# Designing a minibinder for a cyclophilin TM1367-like protein

The target is a cyclophilin TM1367-like domain-containing protein from Halobacteria.

Target sequence: MSESDLVVTVDGTEIEASWASESPETRRALADVLPVEGRAARWGDELYFDVSVNVDLEPNARAEVEPGTIAYWPQGPAVCLFWGPTPASTGTQPRAASPVNVVAQLDDITPLSRLPDGAGATVRIVDN

Starting binder, the first reference: QEELEKELEKKIKRIKKKVEKANLDDRQRAMLLALLDAAENSGENIEQFRRWLSEAYETFASSEEAEEIFRMIEKLFENYSRLREEYEREKSQ

Here is the predicted structure of the unmutated complex.
């Protein structure tokens, strides 16, 4: 019995995740193209990789997010994983370079927090 | 310190105008502007900010114009770090 909506793989390590309700158009567009995979670049405690999804910012878009957030960044366009401060942060909270559409939440950020500083990763997202 | 922070703010504003006029893609422009906004608050976290500048370099290496602006930011923070250390030493003596 699996209750998670998504499995996110970071360099082979699987992390469960659940859809959020904040960005329904983005969630639908992303779900339509799953699985997605890419070599994610690093930006502080954020990984991001390109995705072939073209949607506008939604009403709940924001730049500051919680650790464990999975979001869509139109300027990539990219899917982003956040777990801590980025170069855009002014405190301890993750902050995207510009507003993002929040789509999901990771259940456990520990595998991400153990990545070497500055290290990218291969990221894959699959629905369950 | 207030004079140093005002000088930093002035130089950041100048670089932001260059970023806005530069031939950059949307990704590069957003990240450079975000980095510059965060730079105004980096005085207490110089080592952390230098590490993040190093990480950000790989994002910009594919464009000469973006790389030039990144290097301007890098030099700005190196100068700021040096001046702040000199100020702190003079204050403690």

All structures and outcomes here are computed predictions, with nothing measured in a lab.

## Helix 2 and its neighbours

Binder D26 rests against target Q75, and binder A34 against target A97. Is D26L with A34D predicted to harm or help the complex?

It harms it, and the reference stays. L26 only grazes Q75, while D34 lies against target A88, which binder A38 no longer touches. A carboxylate may be poorly suited to this largely nonpolar spot.

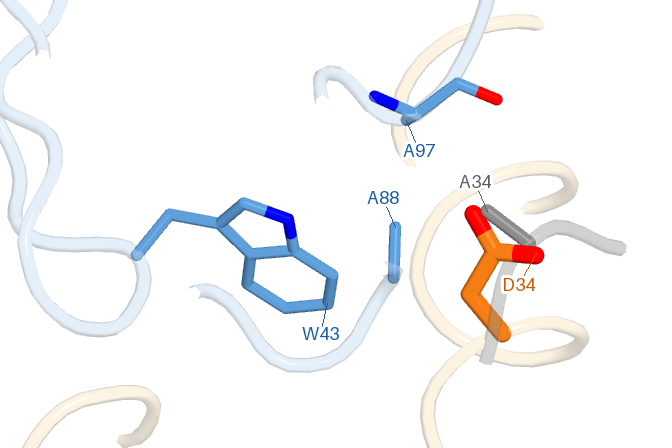
A34D near target W43, A88 and A97, with the old side chain gray, the new one orange and target residues blue. Throughout, dashed lines are the polar contacts of just the one model drawn; the text counts only contacts that most of the models share.

Binder R27 forms a salt bridge with target D50, touches W73 and G76, and hydrogen-bonds to the G76 backbone. Suppose someone swaps in R27H and A34D. Would predicted binding get an upgrade?

No, a large downgrade. The binder has no reliable placement, so there are no new contacts to explain the loss.

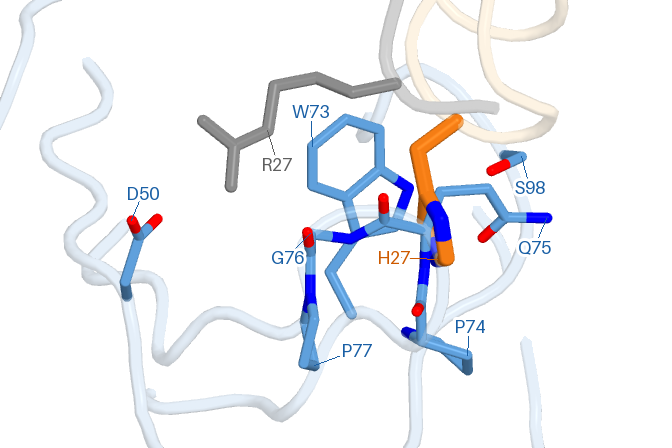
R27H laid onto the reference pose, near target D50, W73 and G76.

Binder N41 only brushes target T90. Does N41Q, with A34L beside target A97, make a better binder in the prediction?

No, a much worse one, with no dependable binding position. Leucine may fit poorly at 34, but the two changes cannot be separated.

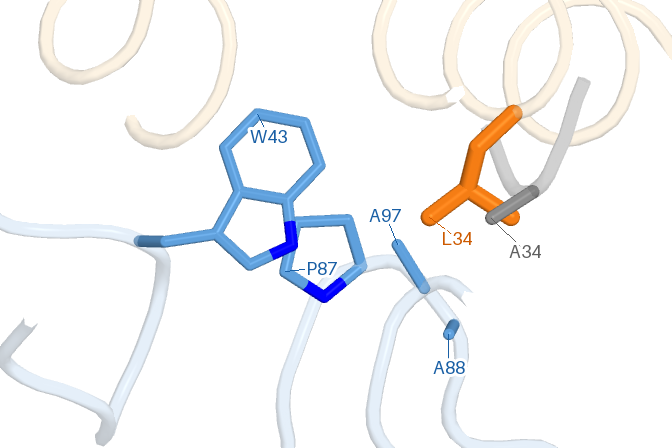
A34L among target W43, P87, A88 and A97.

Binder E55 hydrogen-bonds to the backbone of target G44 and G118, while binder R27 pairs with target D50. If you order R27Y with E55L, should you expect better or worse binding than the reference?

Much worse, and the placement is uncertain. Altering polar contacts on two helices at once is a plausible cause.

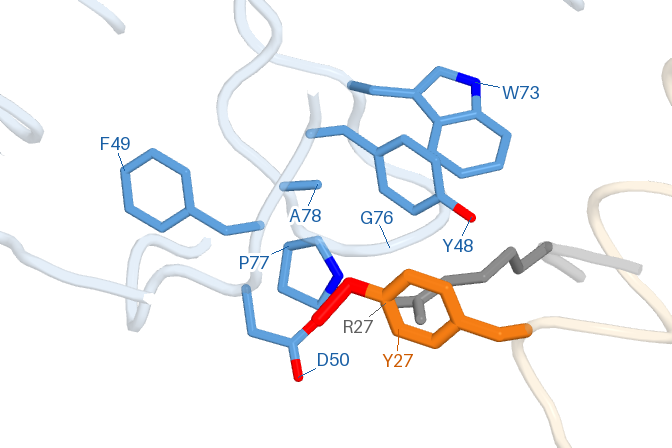
R27Y near target Y48, D50, W73 and G76.

Binder M31 nestles against the target's aromatic W43, Y48 and W73. Is M31V, with A34L next to target A97, harmful or helpful to the modelled complex?

Very harmful, leaving no trustworthy arrangement. Valine may be too short to reach the rings, although both designs containing A34L have now fared badly.

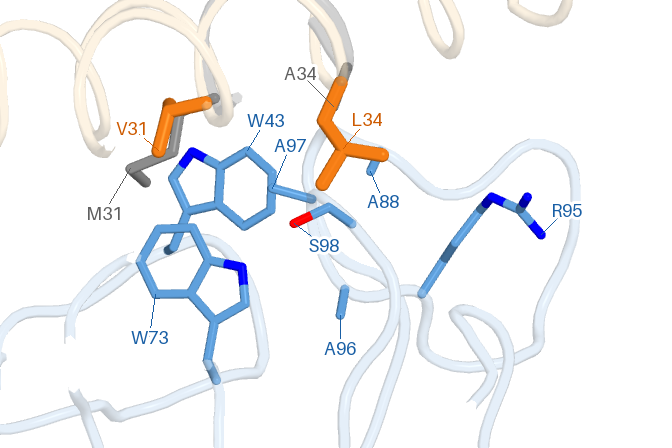
A34L and M31V laid onto the reference pose, near target W43, W73, A88 and A97.

Binder A30 lightly touches target W73, Q75, A97 and S98, beside the aromatic contacts of binder M31. Suppose A30E and M31R go in. Is that a predicted upgrade?

No, a downgrade. E30 meets Q75 and A97 and hydrogen-bonds to S98. R31 keeps the aromatic contacts and forms a salt bridge with target E46. Partly burying these charges may cost more than the new bonds repay, and binder D26, R27 and A34 also give up contacts.

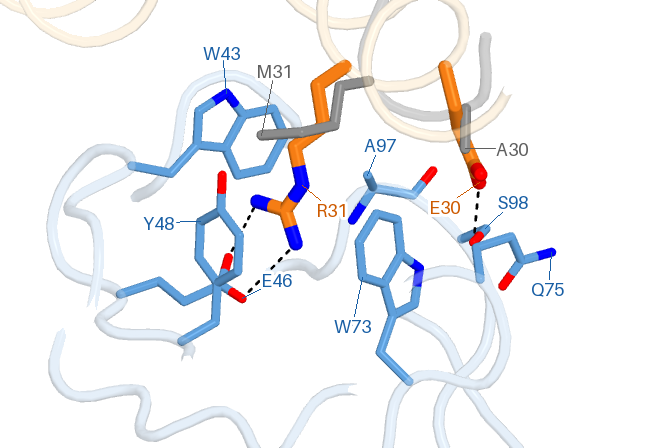
M31R and A30E with target W43, E46, Y48, W73 and S98.

Binder R27 reaches target D50 and G76, and binder A34 sits on target A97. Do R27K and A34W improve the predicted binder?

No, they make it far worse, with no settled placement. Lysine preserves the charge, so crowding by tryptophan is a reasonable but unproven explanation.

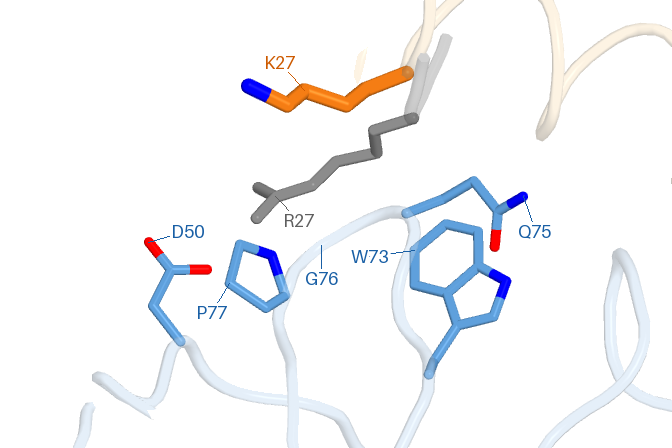
R27K laid onto the reference pose, beside target D50, W73 and G76.

## The target's aromatic patch

Binder T59 hydrogen-bonds to target Y48, and binder R27 lies along target W73. You are considering ordering R27Y with T59W. Is it expected to bind better or worse than the reference?

Far worse, so the starting binder remains the reference. Two large rings may be hard to accommodate, but the complex is too uncertain to show this.

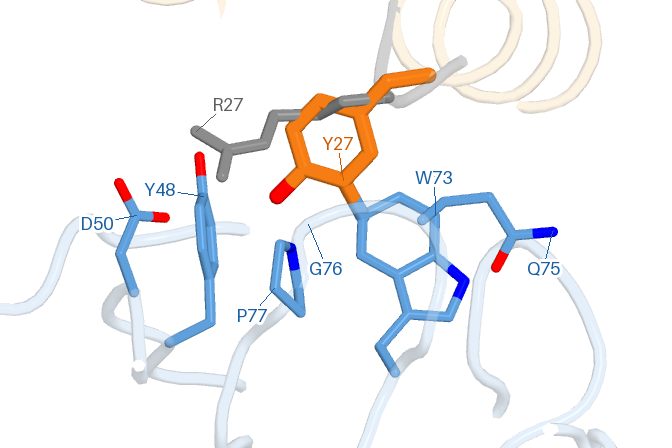
R27Y beside target Y48, D50, W73 and Q75.

Binder R51 forms a salt bridge with target D117. Is R51K, together with T59I at the contact with target Y48, computed to be harmful or helpful?

Very helpful, and both changes enter the reference. K51 keeps the salt bridge. I59 trades the hydrogen bond for contact with target W43, which binder L35 now joins, while binder E55 loses its bond to target G44. Better hydrophobic cover of W43 probably contributes, though neither change is tested alone.

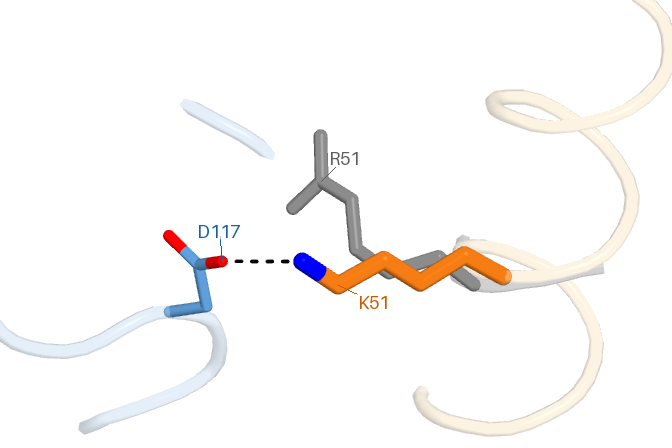
R51K opposite target D117.

Binder A30 hardly reaches the target, whereas M31 contacts target W43, Y48 and W73. Suppose they become A30V and M31L. Would that upgrade modelled binding?

Yes, and this design becomes the reference. V30 settles against target W73, Q75 and A97, and L31 keeps W43 and W73 while releasing Y48. Binder A56 also reaches W43, and binder A38 meets target P87. Modest nonpolar side chains seem to fit here better than the charged pair did.

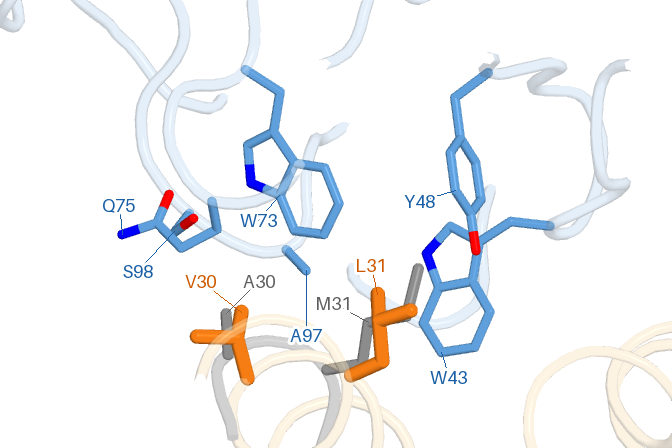
M31L and A30V against target W43, Y48, W73, Q75 and A97.

Binder L31 now leans on target W43 and W73, and binder A38 on target P87. Do L31S and A38F make a better predicted binder?

No, a far worse one that cannot be placed reliably. Serine probably leaves the rings poorly covered, and phenylalanine may crowd the target loop.

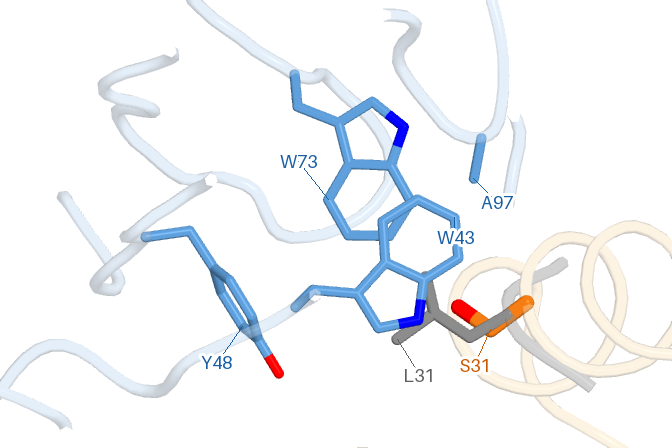
L31S facing target W43, Y48, W73 and A97.

Binder I59 touches target W43 and Y48, and binder F60 also touches W43. Would an order for I59H with F60Y bring better or worse predicted binding?

Much worse. H59 contacts target A41 instead, and Y60 hydrogen-bonds to Y48. Binder L35 and A56 also lose W43, although binder A34 gains it. The more polar pair appears to break up the hydrophobic cluster around that tryptophan.

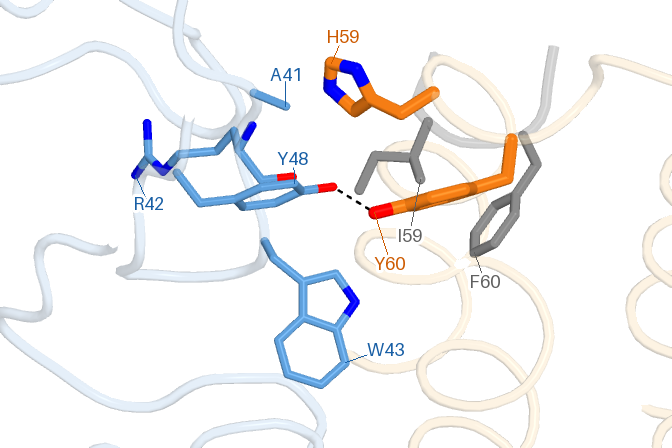
I59H and F60Y near target A41, R42, W43 and Y48.

## The surrounding loops and charges

Binder W52 lies along target P85, T86 and P87, and binder R27 still pairs with target D50. Is R27A with W52Y harmful or helpful in the prediction?

Neither, as it is roughly neutral, and the reference stays. A27 loses the salt bridge but touches target W73 and makes a backbone hydrogen bond with Q75. Y52 contacts target G44, T86 and P87 and bonds to the T86 backbone. The salt bridge seems dispensable here, unless the new bonds offset its loss.

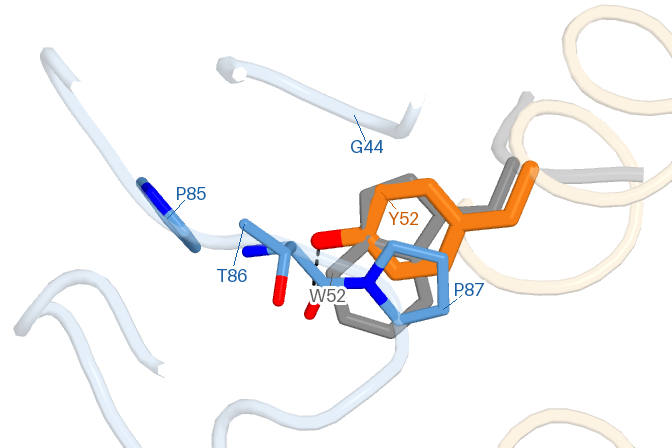
W52Y alongside target G44, P85, T86 and P87.

Suppose R27V replaces the binder's partner for target D50, and A34I replaces the alanine on target A97. Is an upgrade expected?

No, more of a wash, and neither change is kept. V27 retains only target W73, while I34 spreads across target W43, P87, A88 and A97. Binder K51 and E55 gain salt bridges to target D45 and R42 respectively, but binder V30 and L31 slip off W73. Gains and losses may cancel.

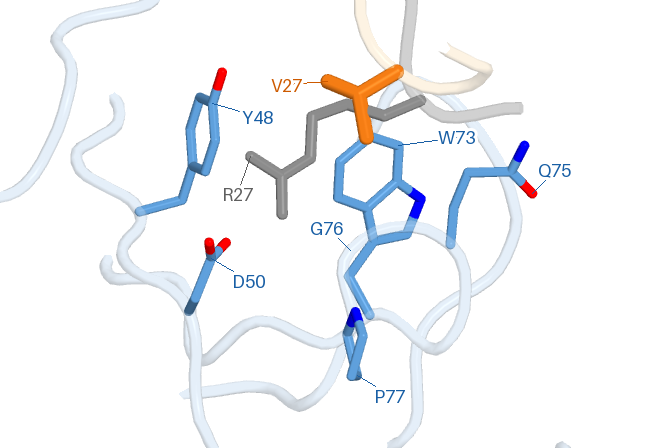
R27V near target Y48, D50, W73 and G76.

Binder K51 touches target D117 and sits near the like-charged R42. Binder E55 bonds to the backbone of target G44 and G118, near the like-charged D117. Do K51E and E55D make the modelled binder better?

No, it is about the same, and the reference stands. D55 keeps both backbone bonds and touches R42, while E51 now faces the negative D117. Unfavourable charge pairing may simply have moved.

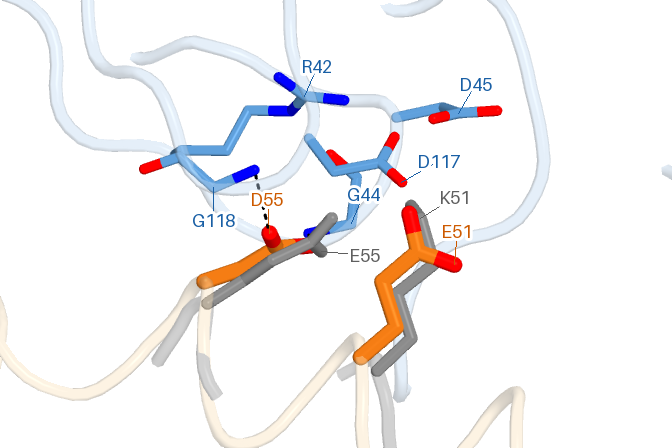
E55D and K51E among target R42, G44, D117 and G118.

In this reference, binder R27 still bonds to target D50 and G76, and binder E55 to target G44 and G118. If you order R27Y with E55L on this background, is binding predicted to rise or drop?

It drops sharply. Y27 keeps only target W73 and L55 only G118, with their polar bonds gone. Since designs with alanine or valine at 27 hold up, the likelier causes are tyrosine's bulk, the lost backbone bonds at 55, or both.

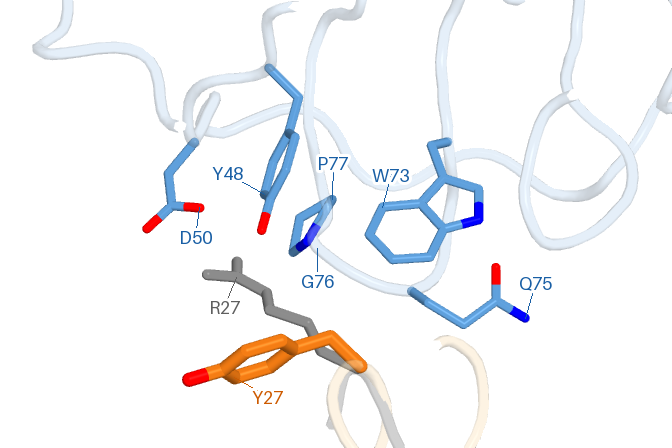
R27Y with target D50, W73, Q75 and G76.

Binder W52 covers target P85 through P87, and binder I59 meets target W43 and Y48. Is W52F with I59W expected to harm or help the complex?

It harms it greatly. F52 keeps the loop and adds target G44. W59 keeps both rings, adds target A41 and hydrogen-bonds to the R42 backbone. These contacts do not explain the drop, though binder A56 losing W43 and binder A38 losing P87 suggest that the helices shift.

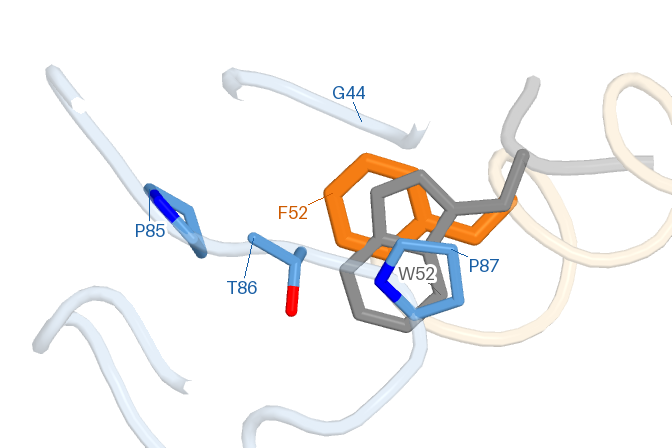
W52F beside target G44, P85, T86 and P87.

Binder A34 rests on target A97, and binder N41 has no consistent partner. Suppose someone introduces A34T and N41R. Would that be an upgrade for predicted binding?

Yes, an upgrade, and both changes are kept. T34 contacts target W43, P87, A88 and A97. R41 hydrogen-bonds to the backbone of target P87 and S89 and lies against T90, while binder V30 loses target W73. Compact filling at 34 and a long hydrogen-bond donor at 41 may together secure this loop.

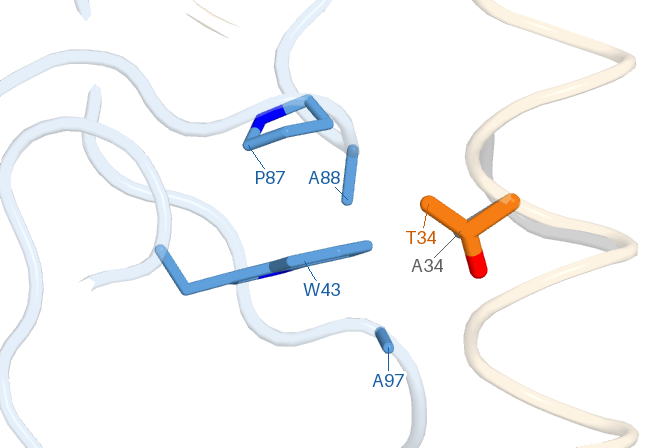
A34T among target W43, P87, A88 and A97.

## The whole interface

The best design carries A30V, M31L, A34T, N41R, R51K and T59I. It is predicted to bind far better than the starting binder, with a confidently modelled interface.

Final sequence: QEELEKELEKKIKRIKKKVEKANLDDRQRVLLLTLLDAAERSGENIEQFRKWLSEAYEIFASSEEAEEIFRMIEKLFENYSRLREEYEREKSQ

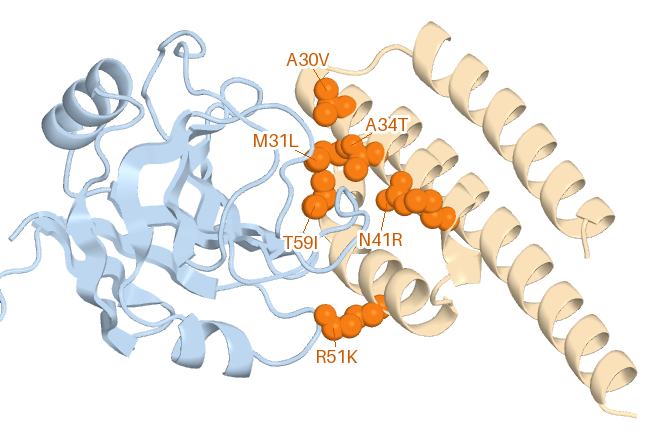
The final complex, with the target pale blue, the binder pale orange and side chains that differ from the start as orange spheres.

Because changes come in pairs, preferences at single positions are inferences. Above all, the predictions favor hydrophobic cover of target W43, supplied by binder L31, T34, L35, A56, I59 and F60 and extending to target Y48 and W73. Medium aliphatic side chains suit binder positions 30, 31 and 59. At 34, beta-branched threonine or isoleucine fits, whereas designs with aspartate, leucine or tryptophan, all made on the starting binder, fare worse.

Around this core, the predictions favor an aromatic residue at binder 52, a small one at 38 and arginine at 41 along the target loop from P85 to T90. An acidic side chain at binder 55 holds the backbone of target G44 and G118. Binder R27 pairs with target D50, but alanine or valine appears tolerable once the core is improved, and the charge at binder 51 seems flexible.

The predictions argue against charges at binder 30 and 31, short side chains at 31, bulky rings at 27, 34, 38 or 59, and leucine in place of the acid at 55.